Student: The target is a DinB family protein from Haliscomenobacter: MNNLIEASQALEASFAAVAALFERVDEAKINYKPTEKWSFGEEMVHLTMSTNGTGMLLSSPDERLLPSDHPSRTYDEIVAEYLEKLALNPNIGRAIADKEPKHYTLEELKANFSAAALGALQSLTRWDESKSDQWMVWKHPLLGKMTAREMMYFTAYHTRHHLATLTAKAS

The starting nanobody, numbered sequentially, is: QLQLVESGGGLVQAGGSLRLSCTASGSSSFSGWFRQGPGKEREFVASINNSGGFTYYVDSVKGRFTISRDNAKNTLYLQMNSLKSEDTAVYYCAALDLEDDKVRNHWGKGTRVTVSS

Structure prediction before any mutation:
Amino acid sequence: MNNLIEASQALEASFAAVAALFERVDEAKINYKPTEKWSFGEEMVHLTMSTNGTGMLLSSPDERLLPSDHPSRTYDEIVAEYLEKLALNPNIGRAIADKEPKHYTLEELKANFSAAALGALQSLTRWDESKSDQWMVWKHPLLGKMTAREMMYFTAYHTRHHLATLTAKAS
Amino acid sequence: QLQLVESGGGLVQAGGSLRLSCTASGSSSFSGWFRQGPGKEREFVASINNSGGFTYYVDSVKGRFTISRDNAKNTLYLQMNSLKSEDTAVYYCAALDLEDDKVRNHWGKGTRVTVSS
Repeated sequence: MNNLIEASQALEASFAAVAALFERVDEAKINYKPTEKWSFGEEMVHLTMSTNGTGMLLSSPDERLLPSDHPSRTYDEIVAEYLEKLALNPNIGRAIADKEPKHYTLEELKANFSAAALGALQSLTRWDESKSDQWMVWKHPLLGKMTAREMMYFTAYHTRHHLATLTAKAS
Repeated sequence: QLQLVESGGGLVQAGGSLRLSCTASGSSSFSGWFRQGPGKEREFVASINNSGGFTYYVDSVKGRFTISRDNAKNTLYLQMNSLKSEDTAVYYCAALDLEDDKVRNHWGKGTRVTVSS
């Protein structure tokens, strides 16, 4: 992955694949939680809310953005750094998902994910290759300060990562 | 156009509490709080969906902050307890609305929170 067009195409494909899981996941599996690991529903809430956060941050008005203080890391550099730091902090995402277990329905998971995914995809349209390297949009808990390009690369990876886990849980 | 107005910011000593409010001119699918410290990038704090069934917090505020909403008043809340100096920031409310399959993100003007030690 080397540019914003490839990042947006990968993100669209991953979102479509997540949406396809809703057509085949057994309702009984949504809240199935035999271990301390996230259920399908809990993982979907995490993906939905993080996707919504991407859309909101990438939509920040230009006057509220800070200039970039570093060159954008490549996609491979972002993924490598994330995996390294996640191995040292394995529970960081889980603590965000829910402090009390909830019973989710397939209908609410579909509706909320669809809205978040549309918001994220529409937020990408304001960015071009040059502008995406010029502005910091987010301070990630593990990756630190991120340009818009880095955030788009991270979001593409993060969605694909959770798609793989969700696919296993839908079986 | 969805309009967002934050309130409830101010000066508070460490260990204190504040309640932020964000009044919206209409409904939204998602709402959230973000913050931006002096000379720092915008950080995610907490978010909530329309029904309140989905909530999401950054680890640094979990157990101290509670996001909630009152849909009858189109108002989003952030209850901030056990405040620390690192919570000093301008707090922004944001909302995503969905109208005829078009999605729009909206941002408030922000409210300042200062936590003194």

Tutor: Every structure we discuss, and every rise or fall in binding, is a computational estimate rather than a measurement.

Student: What is the expected affinity change for the binder's F30W variant?

Tutor: A decrease. Binder F30 nestles among target T48, M49, N52, N112, A115 and A116. Tryptophan's larger ring system may not fit there, though the variant has no reliable pose to confirm that. The starting design remains the baseline.

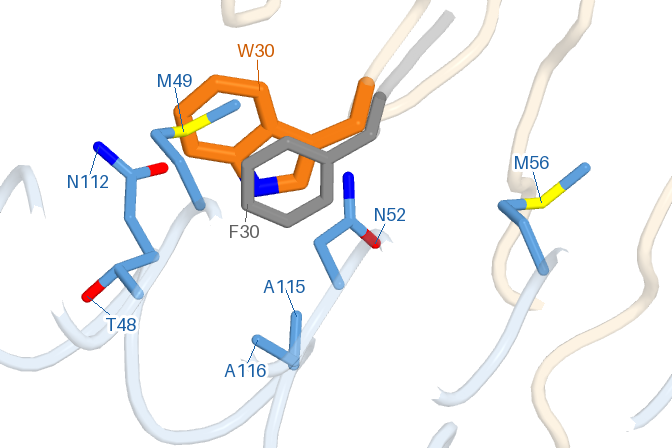
F30W near target M49, N52 and N112, with the old side chain gray, the new one orange and target residues blue. In every panel, a dashed line is a polar contact in that particular model; the text follows the consensus of the predictions, so the two can differ.

Student: Can the N49F variant out-bind the baseline?

Tutor: No, it is predicted to fall short. Binder N49 hydrogen-bonds to target N112. Phenylalanine cannot make that bond and adds bulk, either of which could matter, but its placement is uncertain.

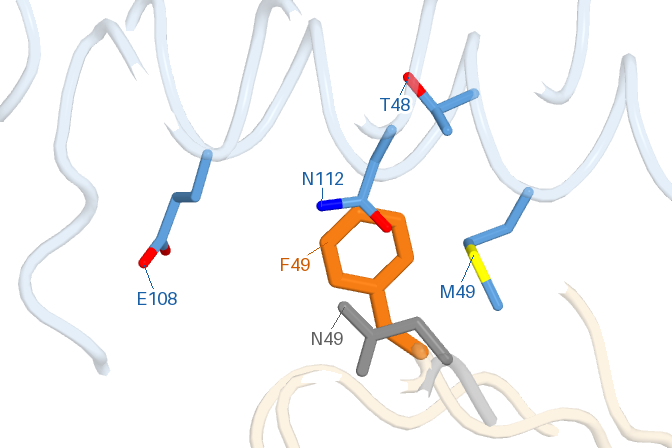
N49F overlaid on the baseline pose, near target E108 and N112.

Student: Do F30I and L96T together favour binding or disfavour it?

Tutor: They favour it, in the prediction. Binder I30 keeps only target M49 and N52 from the ring's contacts. However, where binder L96 merely grazes the target, T96 hydrogen-bonds to target N52. Elsewhere, binder A94 gains contact with target M56, while binder Y56, V103 and N105 each lose some packing. This round alone cannot divide the credit, and both replacements enter the baseline.

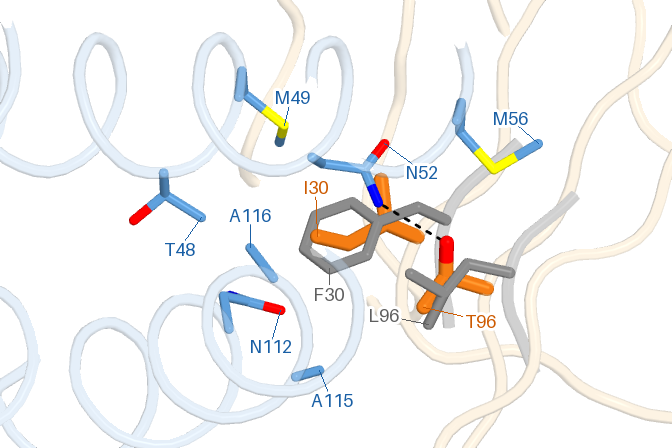
F30I and L96T near target M49, N52 and M56.

Student: Explain whether reverting with T96L gains or loses affinity.

Tutor: It loses a great deal of predicted affinity. Leucine has no hydroxyl to offer target N52, and no dependable pose emerges. Since binder I30 is unchanged, this suggests that threonine drives the previous round's gain.

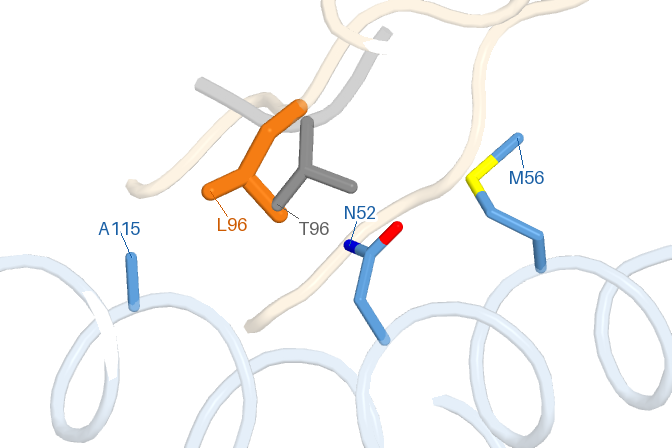
T96L overlaid on the baseline pose, near target N52, M56 and A115.

Student: Gain, loss or no change from T96F?

Tutor: A large computed loss. Phenylalanine also gives up the bond to target N52, and the binding arrangement is unresolved. With both larger hydrophobic residues faring badly, this spot seems to suit a small polar side chain.

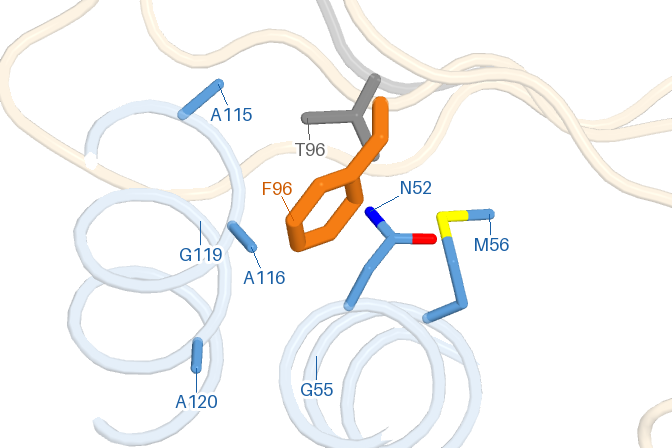
T96F overlaid on the baseline pose, near target N52, M56 and G119.

Student: What affinity change is expected from N105D?

Tutor: A steep decrease. Binder N105 rests against target M56 and hydrogen-bonds to the backbone of target G55. Aspartate has a similar shape but is charged and cannot donate a hydrogen bond. That is a plausible cause, although the variant cannot be placed reliably.

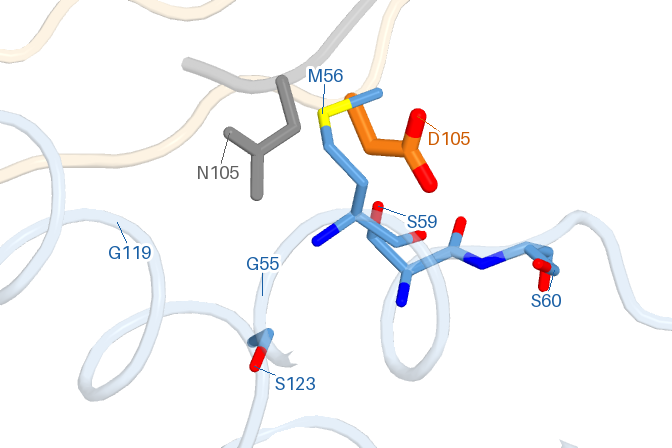
N105D overlaid on the baseline pose, near target G55, M56 and S59.

Student: Can the binder's A95L variant beat the baseline?

Tutor: No, its predicted binding falls far short. Alanine and leucine both only brush target M56, so the contacts do not explain the result.

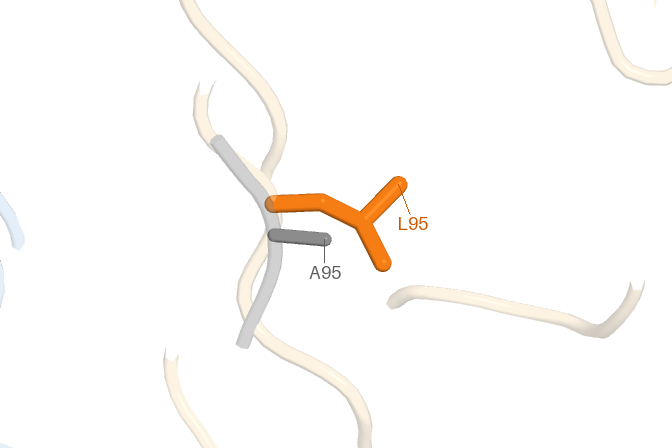
A95L in the binder, with no target residue close enough to draw.

Student: Does N105S favour binding or disfavour it?

Tutor: It strongly disfavours it, as modelled, and leaves the pose uncertain. Serine can donate a hydrogen bond but may be too short to reach target G55 while covering M56. Taken with aspartate, it suggests that both asparagine's reach and its neutral amide matter.

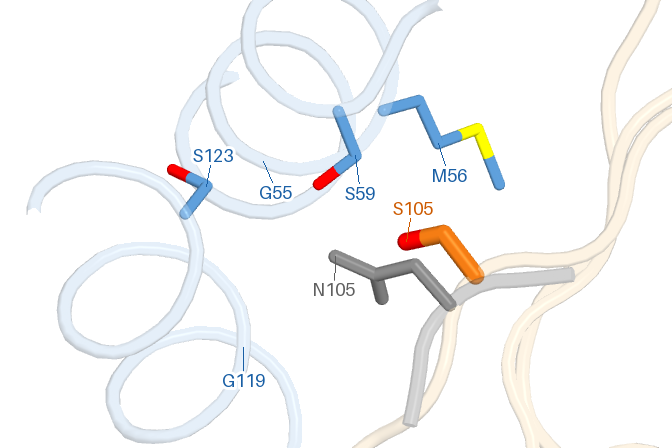
N105S near target G55, M56 and S59.

Student: Explain whether combining I30W with N105S gains or loses affinity.

Tutor: It loses heavily in the prediction, with no trustworthy pose. The pair alters both the packing on target M49 and N52 and the side chain bonded to target G55. N105S is already very costly alone, so tryptophan's share is unclear.

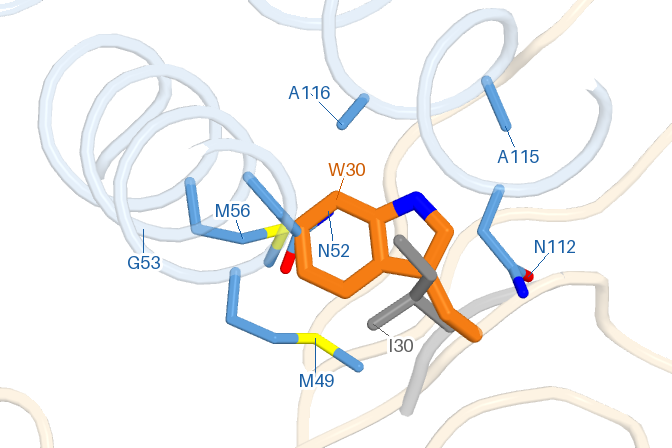
I30W overlaid on the baseline pose, near target M49, N52 and N112.

Student: Gain, loss or no change from F54L with Y56I?

Tutor: A large predicted loss. Binder F54 lies against target V45, M49, Y104, E108, L109 and N112. Binder Y56 touches target H46, M49 and A95, and hydrogen-bonds to that histidine. The replacements stay hydrophobic but lack the flat rings and the hydroxyl, so greasiness alone seems insufficient. Their contacts are uncertain, and neither can be singled out.

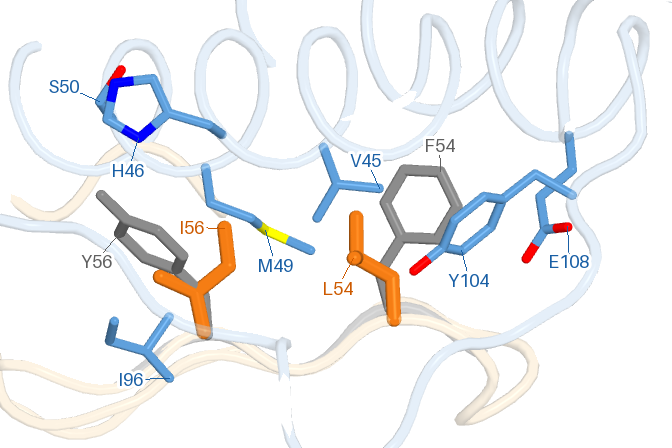
F54L and Y56I overlaid on the baseline pose, near target V45, H46, M49 and Y104.

Student: What is the expected affinity change for F54H?

Tutor: A large decrease, without a settled pose. Histidine keeps a ring, but a smaller, more polar one, which probably matches target V45, M49 and L109 less well than phenylalanine does.

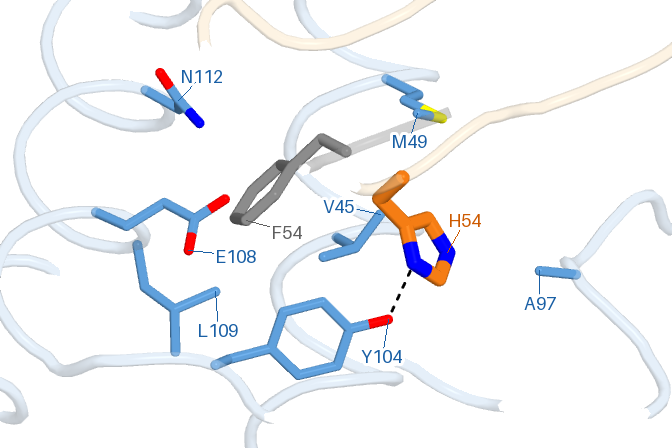
F54H near target V45, M49, Y104 and L109.

Student: Can Y56N out-bind the baseline?

Tutor: No, it is computed to fall well behind. Asparagine can form hydrogen bonds, but probably lacks the length and surface to engage target H46 and M49 as tyrosine does. Where it would sit remains unclear.

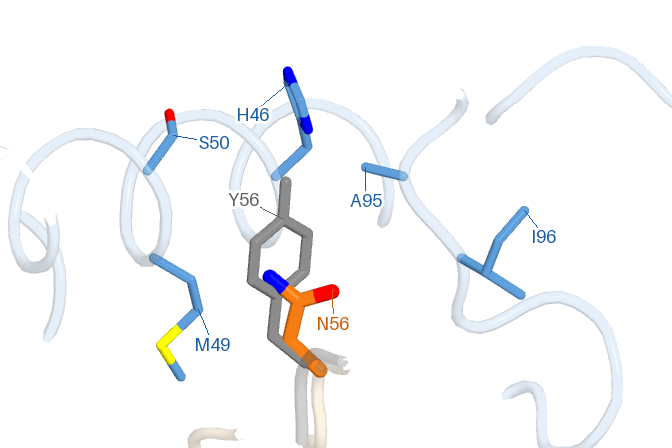
Y56N overlaid on the baseline pose, near target H46, M49 and S50.

Student: Does G52D favour binding or disfavour it?

Tutor: It is predicted to disfavour it sharply. Binder G52 only skims target K102, and the variant has no convincing pose, so the contacts offer little explanation. Aspartate might be repelled by nearby target E108, or the loop might need glycine's flexibility.

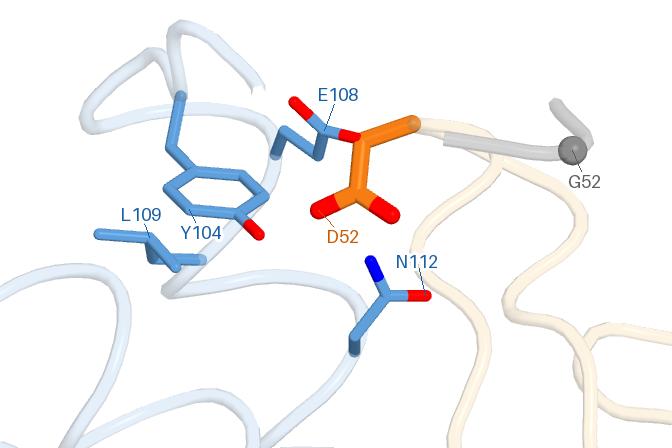
G52D overlaid on the baseline pose, near target Y104, E108 and N112.

Student: Explain whether I30H gains or loses affinity against the baseline.

Tutor: It loses substantially, by the estimate. Histidine keeps isoleucine's contacts with target M49 and N52 and adds N112. Meanwhile, binder D59 meets target I92, and binder Y56 loses its hydrogen bond to target H46. That lost bond, or the cost of burying a polar ring, may outweigh the added contact.

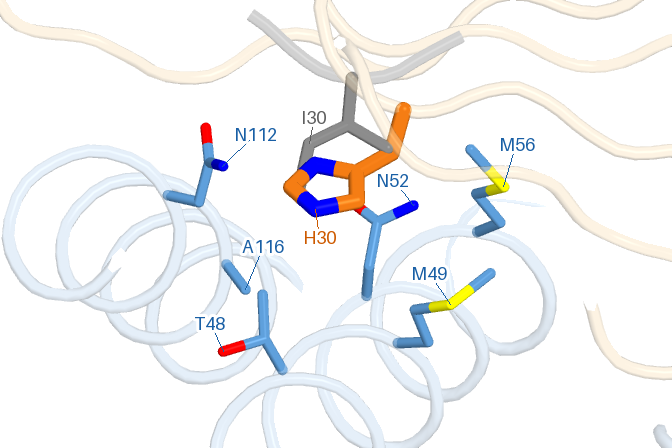
I30H near target M49, N52 and N112.

Student: Gain, loss or no change from S29R?

Tutor: A predicted gain. Binder S29 hardly reaches target N112 and A115, whereas arginine packs against A115, as binder V103 now does too. No salt bridge appears for the arginine, so its long side chain may matter more than its charge. R29 joins I30 and T96 in the baseline.

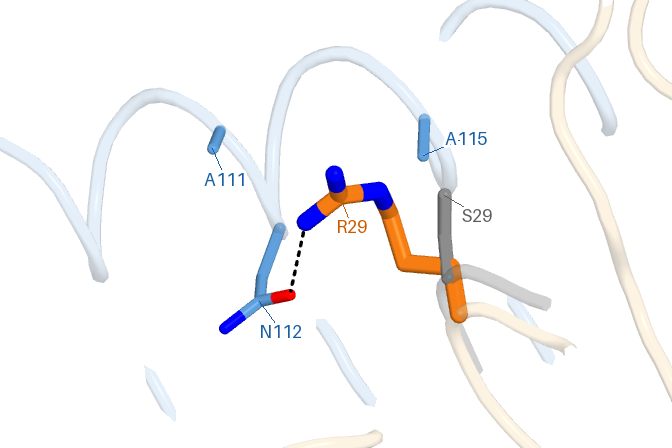
S29R near target A111, N112 and A115.

Student: What change in affinity is expected for Y56T?

Tutor: A large decrease. In this baseline, binder Y56 leans on target H46, M49 and S50. The variant's pose is undetermined, but short, branched threonine probably cannot span that surface. This agrees with the other rounds that remove this ring.

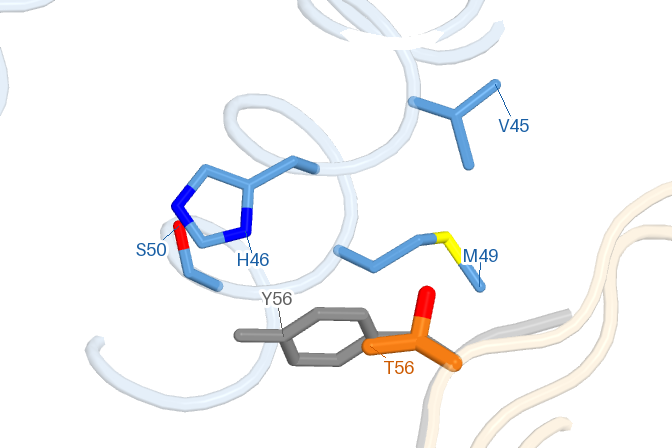
Y56T overlaid on the baseline pose, near target H46, M49 and S50.

Student: Can I30F out-bind the baseline?

Tutor: Yes, it is predicted to. Phenylalanine keeps target M49 and N52 and regains T48, N112, A115 and A116, apparently filling the site better. Binder R29 also gains a hydrogen bond to the backbone of target A111, binder R42 one to target S60, and binder E43 a salt bridge with target K139. Binder S51 loses its bond to target E108, and binder V103 its contact with target A115. F30 is carried forward.

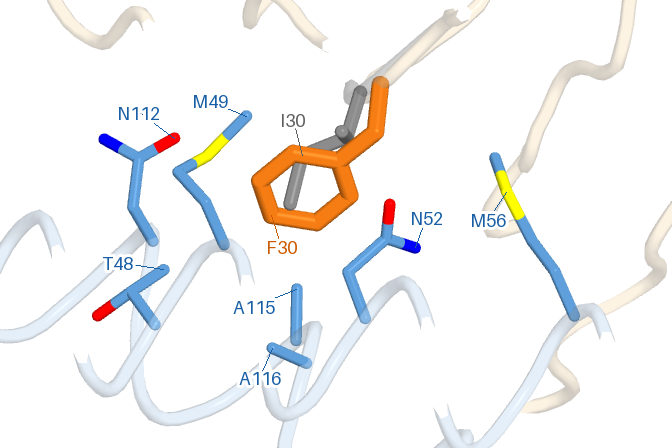
I30F near target T48, M49, N52, N112, A115 and A116.

Student: Which design ranks highest overall?

Tutor: The one differing from the start by S29R and L96T, which has a confidently modelled interface and far better predicted binding: QLQLVESGGGLVQAGGSLRLSCTASGSSRFSGWFRQGPGKEREFVASINNSGGFTYYVDSVKGRFTISRDNAKNTLYLQMNSLKSEDTAVYYCAATDLEDDKVRNHWGKGTRVTVSS

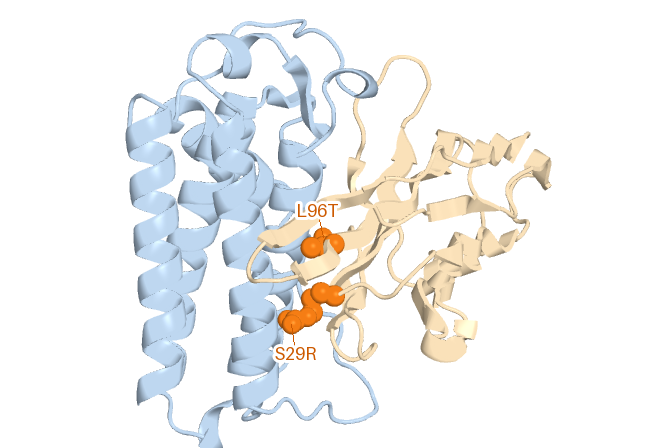
The whole final complex, with the target pale blue, the binder pale orange and the S29R and L96T side chains as orange spheres.

Student: What does this target want from a binder?

Tutor: The predictions favour aromatic rings around target M49: phenylalanine at binder positions 30 and 54, and tyrosine at 56, where it can also bond to target H46. Beside these they favour neutral polar side chains of suitable length, with binder T96 bonding to target N52, binder N49 to target N112, and binder N105 to target G55 and S59. Arginine at binder position 29 adds reach toward target A111 and A115.

On the binder, they argue against tryptophan or histidine at 30, where isoleucine is also second best, and against histidine at 54 or losing the ring at 56. They likewise disfavour bulky hydrophobic residues at 49, 95 and 96, aspartate at 52, and aspartate or serine at 105.